The target is the exodeoxyribonuclease 7 small subunit from Alphaproteobacteria.

Target sequence: MDTPIEELTFEAALKELEGIVSRLESGDAPLDQAIALYERGDKLRRRCDDRLTAAQARIEAIRTDSEGRAVGTQPFAAG

Starting antibody Fv, numbered sequentially along each chain: VH: QVQLVQSGAEVKKPGASVKVSCKGSGYASKVYIIHWVRQAPGQRLEWIGEIGFFLGEKKYNQKFKGRVTLTVDISASTAYMELSSLRSEDTAVYYCARTRVFALSSDVEEIWGQGTLVTVSS VL: DVVMTQSPLSLPVTPGEPASISCRSSQSLLPGLLGGYLNWYLQKPGQSPQLLIYGASNRLSGVPDRFSGSGSGTDFTLKISRVEAEDVGVYYCMQDTHTPPTFGQGTKVEIK

Structure prediction before any mutation:
């Protein structure tokens, strides 16, 4: 019924999360649907946080490798 | 301007319990999380825990686990913090603060209650 | 727990002059999508704390643009470009990257 969370792009997950919050705030959803939205929102949040954390770790590794490239090379070419 | 309204000051003896209430307004309680924070005289702020208004999901600072109970009454738009086995070190102003679930950077809000002084004296 | 260390702890400022407050964390902080990073609060005399800056650099709606936040990793700064009388109070940094969220000792800003 709903798109599996693992299939969503990061941007699509954020947009769906915005929609979930809006629907919960409006108060229009029946109780069972509101609970399902809340649970899906929590799963989306966790997955987005995990992906952001992984992206930040990759960025740090790239910066460290670029700066640390000098470790394995000659002083004037790689200090 | 929205404000959270907390219950009045309490004076307690060591070993007693205290229950502080935090009432908000509005129908959108499903989207709110209530945090509890305290400030002892001359001390830094200290986070106690949080509770989601809709489903009652909780997190506690391990320092207080076993002595603190957080609850909500969604129909009354009120959250409660109960602290048991009070000690003189628990003398502090207790604050509630409200945030939104899953809030993105464009939708950040945070509002605080006026604080509740709890004095524990023997 | 992550220890947050503020400097200075007391900051008397002449009206109209800039102010700068440093905050250092004992662990590296990373931006969280929805939950955590580095936040700045002001507690005016006799009042509850109020959020000024979230996510290290984002001003909360209604906060004057003389307030700015910067920093990353373990080192963060709050700047007030021109201190006004209404800016007096105690400023706290707070991290909510790691559980439990933790606050700095506070920096008392006063007009002299």
């Amino acid at each position: 019924m709903d798109t599996p969370i693992e299939e969503l792009t990061f941007e699509a997950a954020l947009k769906e999360l915005e929609g979930i919050v809006s629907r919960l705030e409006s108060g229009d959803a029946p109780l069972d649907q509101a609970i399902a939205l809340y649970e899906r929102g929590d799963k989306l949040r966790r997955r987005c946080d995990d992906r952001l954390t992984a992206a930040q770790a990759r960025i740090e590794a790239i910066r460290t490798d670029s700066e640390g490239r000098a470790v394995g090379t000659q002083p004037f070419a790689a200090g | 301007q929205v404000q959270l309204v907390q219950s009045g000051a309490e004076v307690k003896k060591p070993g007693a319990s205290v229950k502080v209430s935090c009432k908000g307004s509005g129908y959108a309680s499903k989207v709110y999380i209530i945090h509890w924070v305290r400030q002892a005289p001359g001390q830094r702020l200290e986070w106690i825990g949080e509770i989601g208004f809709f489903l009652g999901e909780k997190k506690y600072n391990q320092k207080f686990k076993g002595r603190v109970t957080l609850t909500v009454d969604i129909s009354a738009s009120t959250a409660y913090m109960e602290l048991s086995s009070l000690r003189s070190e628990d003398t502090a102003v207790y604050y509630c603060a409200r945030t939104r679930v899953f809030a993105l950077s464009s939708d950040v809000e945070e509002i605080w209650g006026q604080g509740t002084l709890v004095t524990v004296s023997s | 727990d992550v220890v947050m260390t503020q400097s200075p702890l007391s900051l008397p400022v002449t009206p109209g002059e800039p102010a700068s407050i440093s905050c250092r964390s004992s662990q590296s902080l990373l931006p969280g999508l929805l939950g955590g990073y580095l936040n700045w609060y002001l507690q005016k005399p006799g009042q509850s704390p109020q959020l000024l800056i979230y996510g290290a650099s984002n001003r909360l709606s209604g906060v004057p643009d003389r307030f700015s936040g910067s920093g990353s990793g373990t080192d963060f700064t709050l700047k007030i470009s021109r201190v006004e009388a209404e800016d007096v109070g105690v400023y706290y940094c707070m991290q909510d990257t790691h559980t439990p969220p933790t606050f700095g000792q506070g920096t008392k800003v006063e007009i002299k």

Every structure and binding outcome described here comes from computational prediction, not from measurement.

## Variant 1

VL L33 rests against target C48. What follows from changing L to K at position 33?

Prediction: A predicted gain, and this variant becomes the parent sequence. VL K33 lies against target D49, whose negative charge plausibly suits lysine. Elsewhere, VL L34 picks up target L14 and L52, and VH A28 reaches target E25.

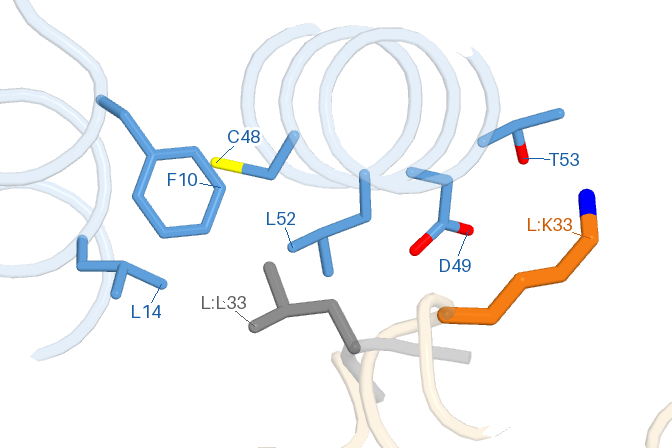
VL L to K at position 33 near target C48 and D49, with the old side chain gray, the new one orange and target residues blue. These views use one predicted model apiece and draw its polar contacts as dashes; a bond that most other predictions lack is treated as absent in the text.

## Variant 2

VL P31 only grazes target Q56. Does P to R at position 31 matter?

Prediction: Essentially no predicted change, so the parent sequence stays. The arginine finds no lasting target contact, which suggests that this side chain contributes little.

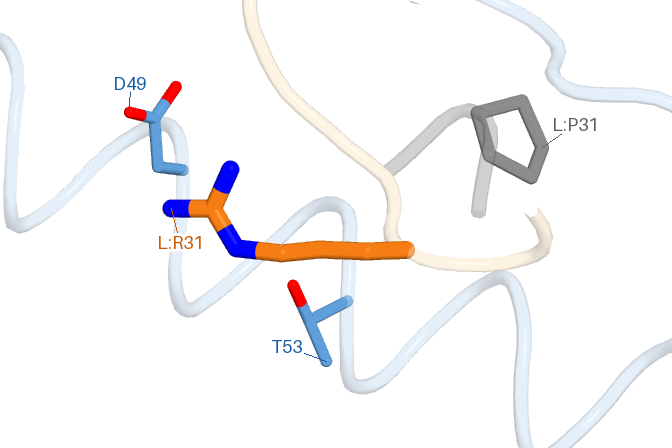
VL P to R at position 31 near target D49 and T53, with the old binder overlaid on the new pose.

## Variant 3

VH A28 touches target E25, and VH V101 touches target Y38. What comes of A to R at position 28 with V to P at position 101?

Prediction: The pair gives a predicted loss and is dropped. The binder shifts: VH R28 skims target E25, S26 and G27, while VH P101 meets target V21. VL L34 loses its backbone hydrogen bond to target D49. Proline may reshape CDR-H3, but either mutation could be responsible.

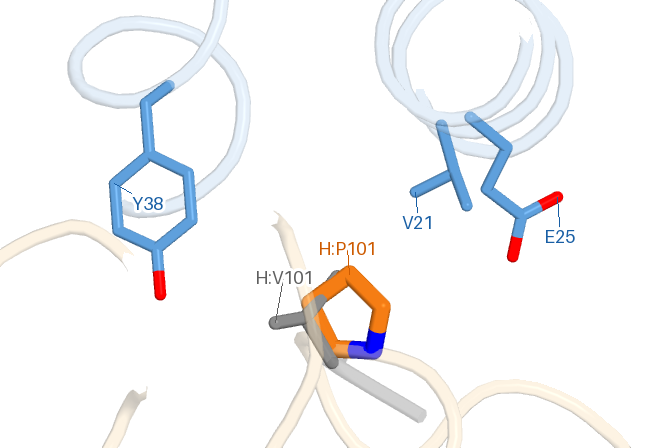
VH V to P at position 101, with target V21, E25 and Y38.

## Variant 4

VH R100 forms a salt bridge with target E25, which VH A28 also touches. What if A to R at position 28 accompanies R to F at position 100?

Prediction: A large predicted loss, and neither is kept. The binder cannot be placed reliably. Removal of the salt bridge is a plausible cause, though this pair cannot establish it.

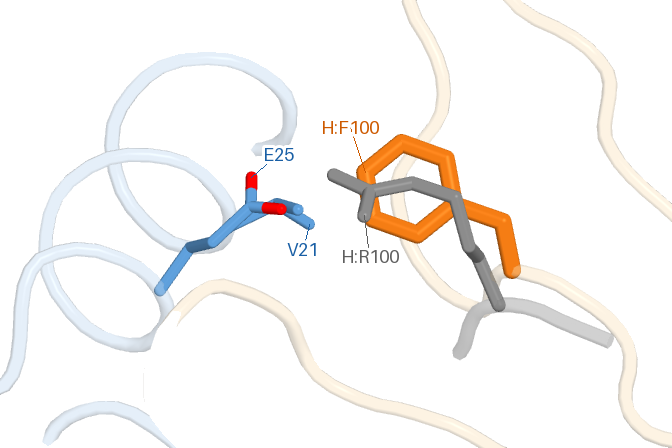
VH R to F at position 100, overlaid on the earlier pose near target V21 and E25.

## Variant 5

VH F54 contacts target L31, A34, I35 and Y38, while VH F102 contacts target L17, V21, G41, D42 and R45. How does F to I at position 54 fare with F to A at position 102?

Prediction: The predicted loss is large, and the parent sequence stands. No dependable complex emerges. Smaller side chains probably leave these patches underfilled, but their separate effects are unknown.

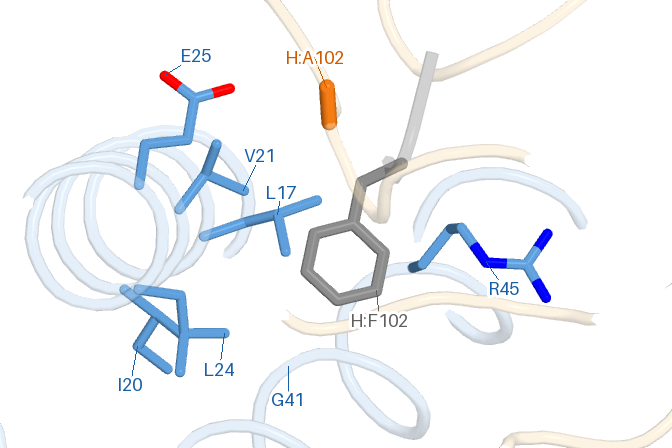
VH F to A at position 102, with target L17, V21, G41 and R45.

## Variant 6

VH R100 pairs with target E25, and VL L30 leans on target Q56. What results from VH R to T at position 100 plus VL L to I at position 30?

Prediction: Both are discarded after a large predicted loss. The binding geometry is uncertain. Threonine cannot supply arginine's charge, although the milder VL mutation may also contribute.

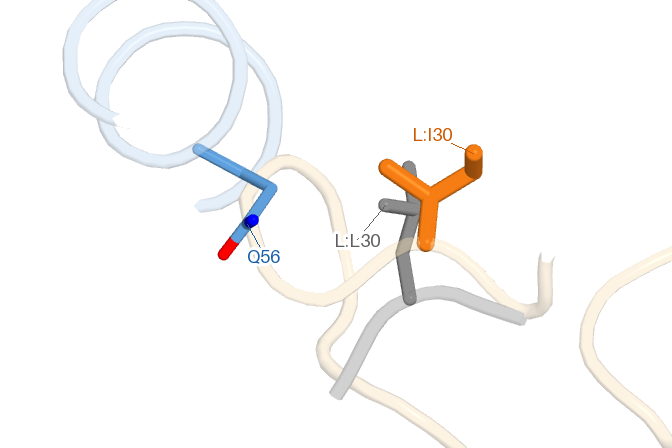
VL L to I at position 30, overlaid on the earlier pose beside target Q56.

## Variant 7

VH L55 sits against target Y38, and VL G32 brushes target D49, L52 and T53. What do VH L to D at position 55 and VL G to V at position 32 do together?

Prediction: They bring a large predicted loss and are not retained. No trustworthy pose is found. Burying aspartate against an aromatic ring could be costly, but the valine's role is unresolved.

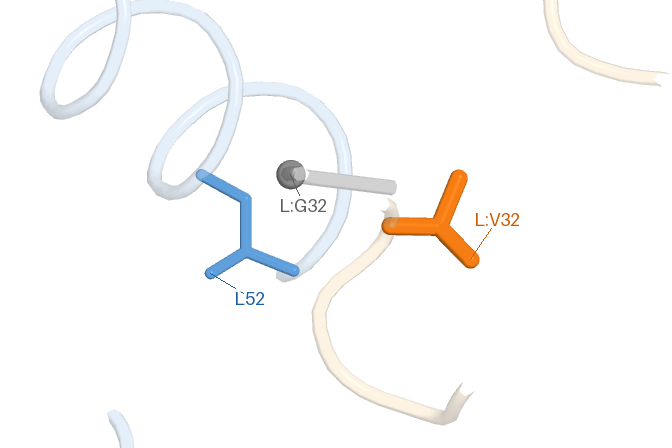
VL G to V at position 32, overlaid on the earlier pose beside target L52.

## Variant 8

VL P31 lightly touches target Q56, as VL G32 does target D49, L52 and T53. What about P to R at position 31 with G to I at position 32?

Prediction: A predicted gain carries both into the parent sequence. VL I32 packs against target T53 and Q56 and makes a backbone hydrogen bond to T53, while VL R31 only skims target L52 and Q56. Since the arginine alone changes little in variant 2, the likelier source is isoleucine, covering helix surface that glycine cannot.

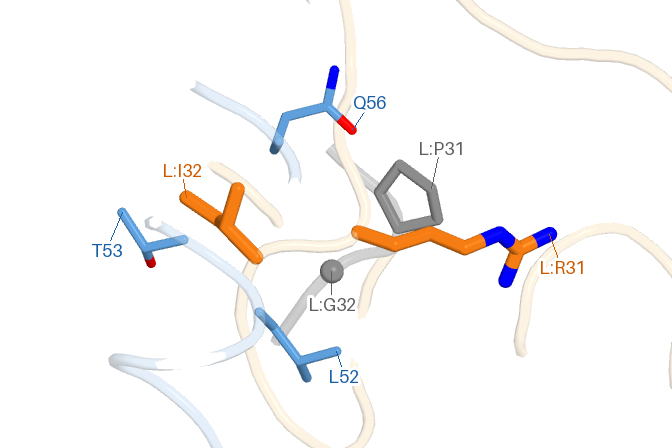
VL P to R at position 31 and G to I at position 32, with target L52, T53 and Q56.

## Variant 9

VH L55, in CDR-H2, contacts target Y38. What is the effect of L to Y at position 55?

Prediction: A large predicted loss, so leucine stays. The complex can no longer be modelled with confidence. Tyrosine may be too bulky or too polar for the space beside target Y38.

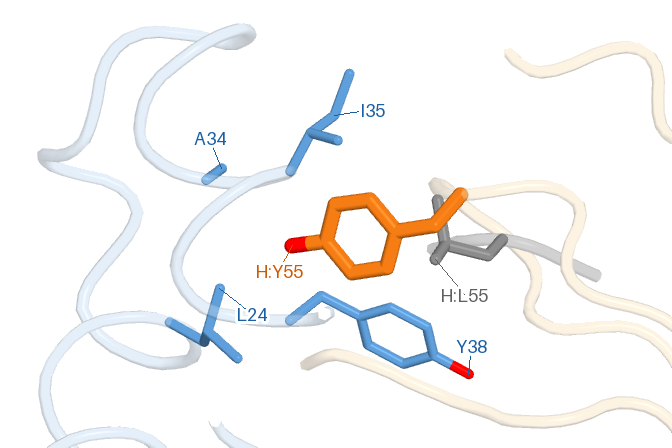
VH L to Y at position 55, with target A34, I35 and Y38.

## Variant 10

VH F102 lies among target L17, V21, G41, D42 and R45. How does F to L at position 102 turn out?

Prediction: Phenylalanine is retained, as the mutation causes a large predicted loss and leaves the pose unresolved. Leucine is also hydrophobic, so this site probably needs the size and flat shape of the ring.

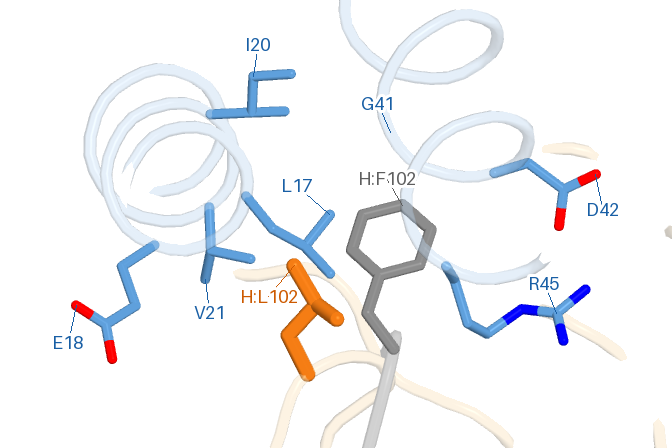
VH F to L at position 102, overlaid on the earlier pose among target L17, V21, G41, D42 and R45.

## Variant 11

VH L55 meets target Y38, and VH R100 pairs with target E25. What happens when L to Y at position 55 joins R to F at position 100?

Prediction: The result is a large predicted loss, without a credible placement, and neither is adopted. The tyrosine suffices for such a loss in variant 9, so this says little about the phenylalanine.

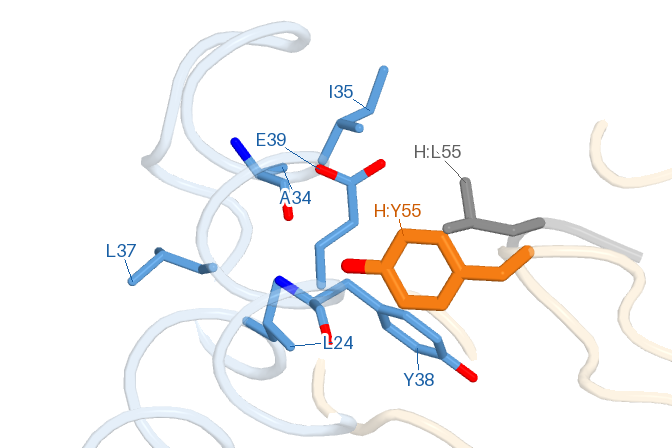
VH L to Y at position 55, overlaid on the earlier pose near target A34, I35 and Y38.

## Variant 12

VH R100 links CDR-H3 to target E25 through a salt bridge. What does R to F at position 100 do alone?

Prediction: It produces a large predicted loss, and arginine remains. No reliable structure results, but isolating the mutation supports the inference that the charge pair helps anchor the binder.

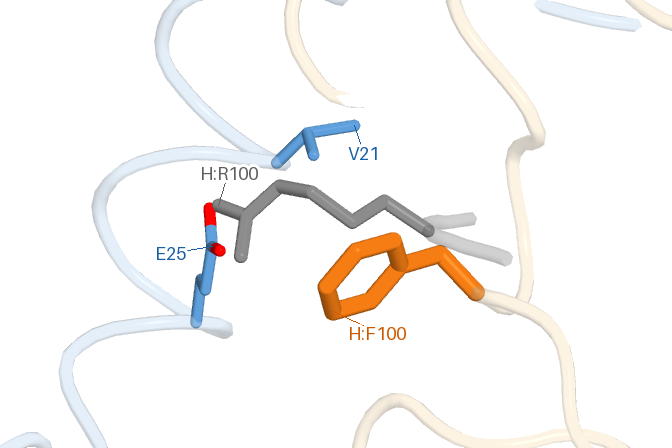
VH R to F at position 100, with target V21 and E25.

## Variant 13

VH E57 both hydrogen bonds to target Y38 and rests against it. What is expected from E to I at position 57?

Prediction: A predicted loss leaves the parent sequence unchanged. Isoleucine scarcely reaches target Y38, and its side chain cannot accept a hydrogen bond, which likely explains the cost.

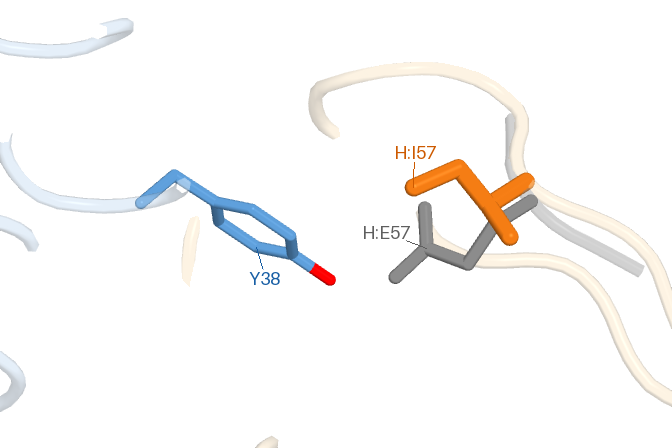
VH E to I at position 57, with target Y38.

## Variant 14

VL L34 contacts target L14, R45 and C48, and its backbone hydrogen bonds to target D49. Where does L to R at position 34 lead?

Prediction: To a predicted loss, so it is set aside. Arginine keeps only the contact with target L14, and VL I32 loses its hold on target T53. A positive charge probably fits poorly on a partly nonpolar patch beside target R45.

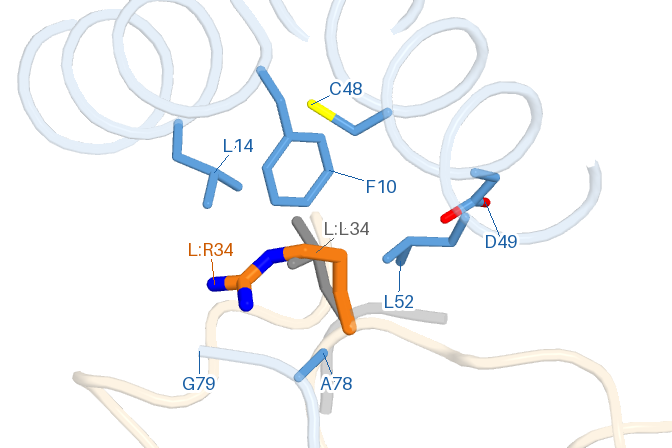
VL L to R at position 34, with target L14, C48 and D49.

## Variant 15

VL K33 lies against target D49. What does reverting K to L at position 33 do in the present parent sequence?

Prediction: Lysine stays, because the reversal is a large predicted loss. Leucine touches target L14 and C48 and makes a backbone hydrogen bond to target D49, but VL I32 loses its packing and hydrogen bond with target T53. Lysine may help position CDR-L1 so that its neighbour can engage.

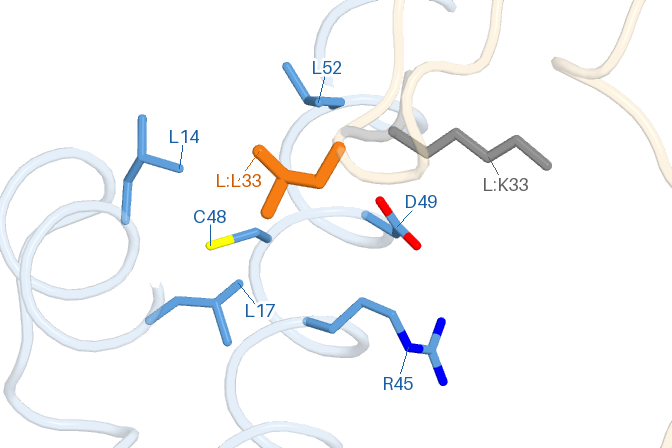
VL K to L at position 33 near target L14, C48 and D49, with the old binder overlaid on the new pose.

## Variant 16

VH R100 is the salt bridge partner of target E25. How does the design respond to R to D at position 100?

Prediction: With a large predicted loss, and the mutation is rejected. The binder has no convincing orientation. Like phenylalanine and threonine, aspartate lacks the positive charge, and it may also repel target E25.

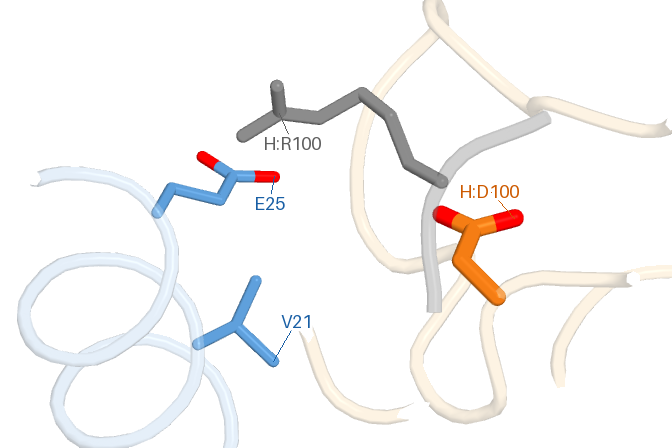
VH R to D at position 100, with target V21 and E25.

## Variant 17

VH V31 nestles against target V21, L24 and E25. What follows from V to M at position 31?

Prediction: A large predicted loss keeps valine in place. Methionine retains target V21 and L24 but not E25. VH S106 loses its hydrogen bond to target E18, and VH D107 comes close to the like-charged target E25. The longer side chain seems to disturb how CDR-H3 sits.

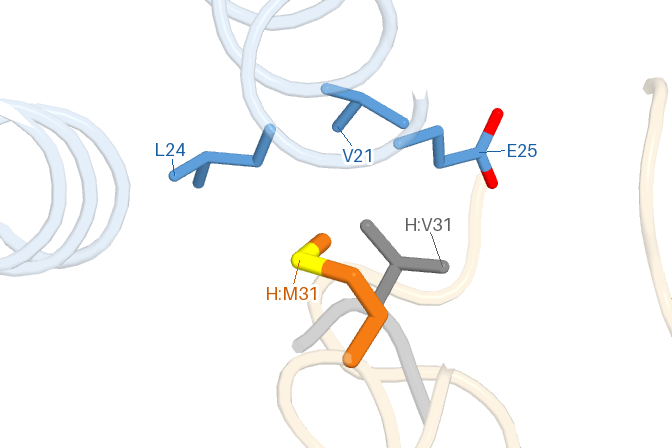
VH V to M at position 31, with target V21, L24 and E25.

## Variant 18

VH S29, in CDR-H1, makes only glancing contact with target E25. What does S to N at position 29 bring?

Prediction: A large predicted loss, with no well-defined pose, so serine is kept. Its faint target contact does not explain the result.

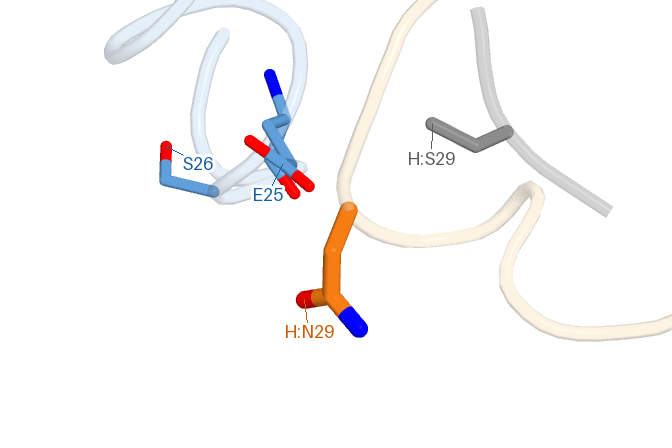
VH S to N at position 29, overlaid on the earlier pose near target E25 and S26.

## What the predictions favor

The best design is variant 8: VH: QVQLVQSGAEVKKPGASVKVSCKGSGYASKVYIIHWVRQAPGQRLEWIGEIGFFLGEKKYNQKFKGRVTLTVDISASTAYMELSSLRSEDTAVYYCARTRVFALSSDVEEIWGQGTLVTVSS VL: DVVMTQSPLSLPVTPGEPASISCRSSQSLLRIKLGGYLNWYLQKPGQSPQLLIYGASNRLSGVPDRFSGSGSGTDFTLKISRVEAEDVGVYYCMQDTHTPPTFGQGTKVEIK

It carries three VL mutations: P to R at position 31, G to I at position 32 and L to K at position 33. Together they give a large predicted gain over the start, with an interface modelled at moderate confidence.

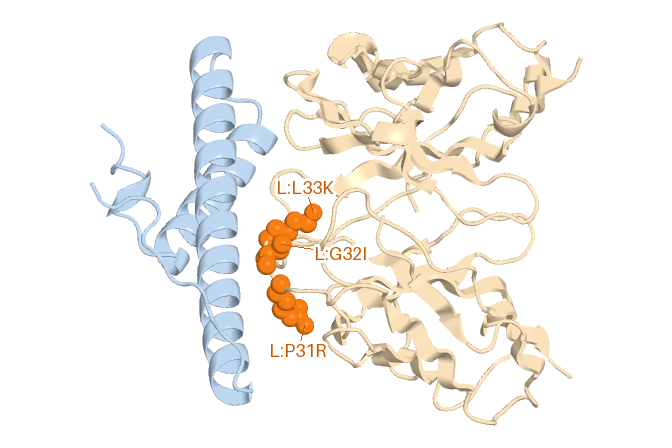
The whole final complex, with the target pale blue, the binder pale orange and side chains that differ from the start as orange spheres.

In VH, the predictions favor an aromatic ring at position 102, among target L17, V21, G41 and R45, and a positive arginine at 100 facing target E25. They prefer compact valine at VH 31 and, around target Y38, leucine at VH 55 with hydrogen-bonding glutamate at VH 57. VH F54 covers the adjoining hydrophobic patch, though it is never tested alone.

In VL, they favor isoleucine at position 32 against target T53 and Q56, lysine at 33 beside target D49, and nonpolar leucine at 34 against target L14 and C48. VL position 31 appears to accept either proline or arginine.

The predictions argue against shrinking VH F102, removing the charge of VH R100, enlarging VH V31 or L55, making VH E57 nonpolar, or putting arginine at VL 34. VH S29 adds a caution: a residue with little target contact is not necessarily free to change.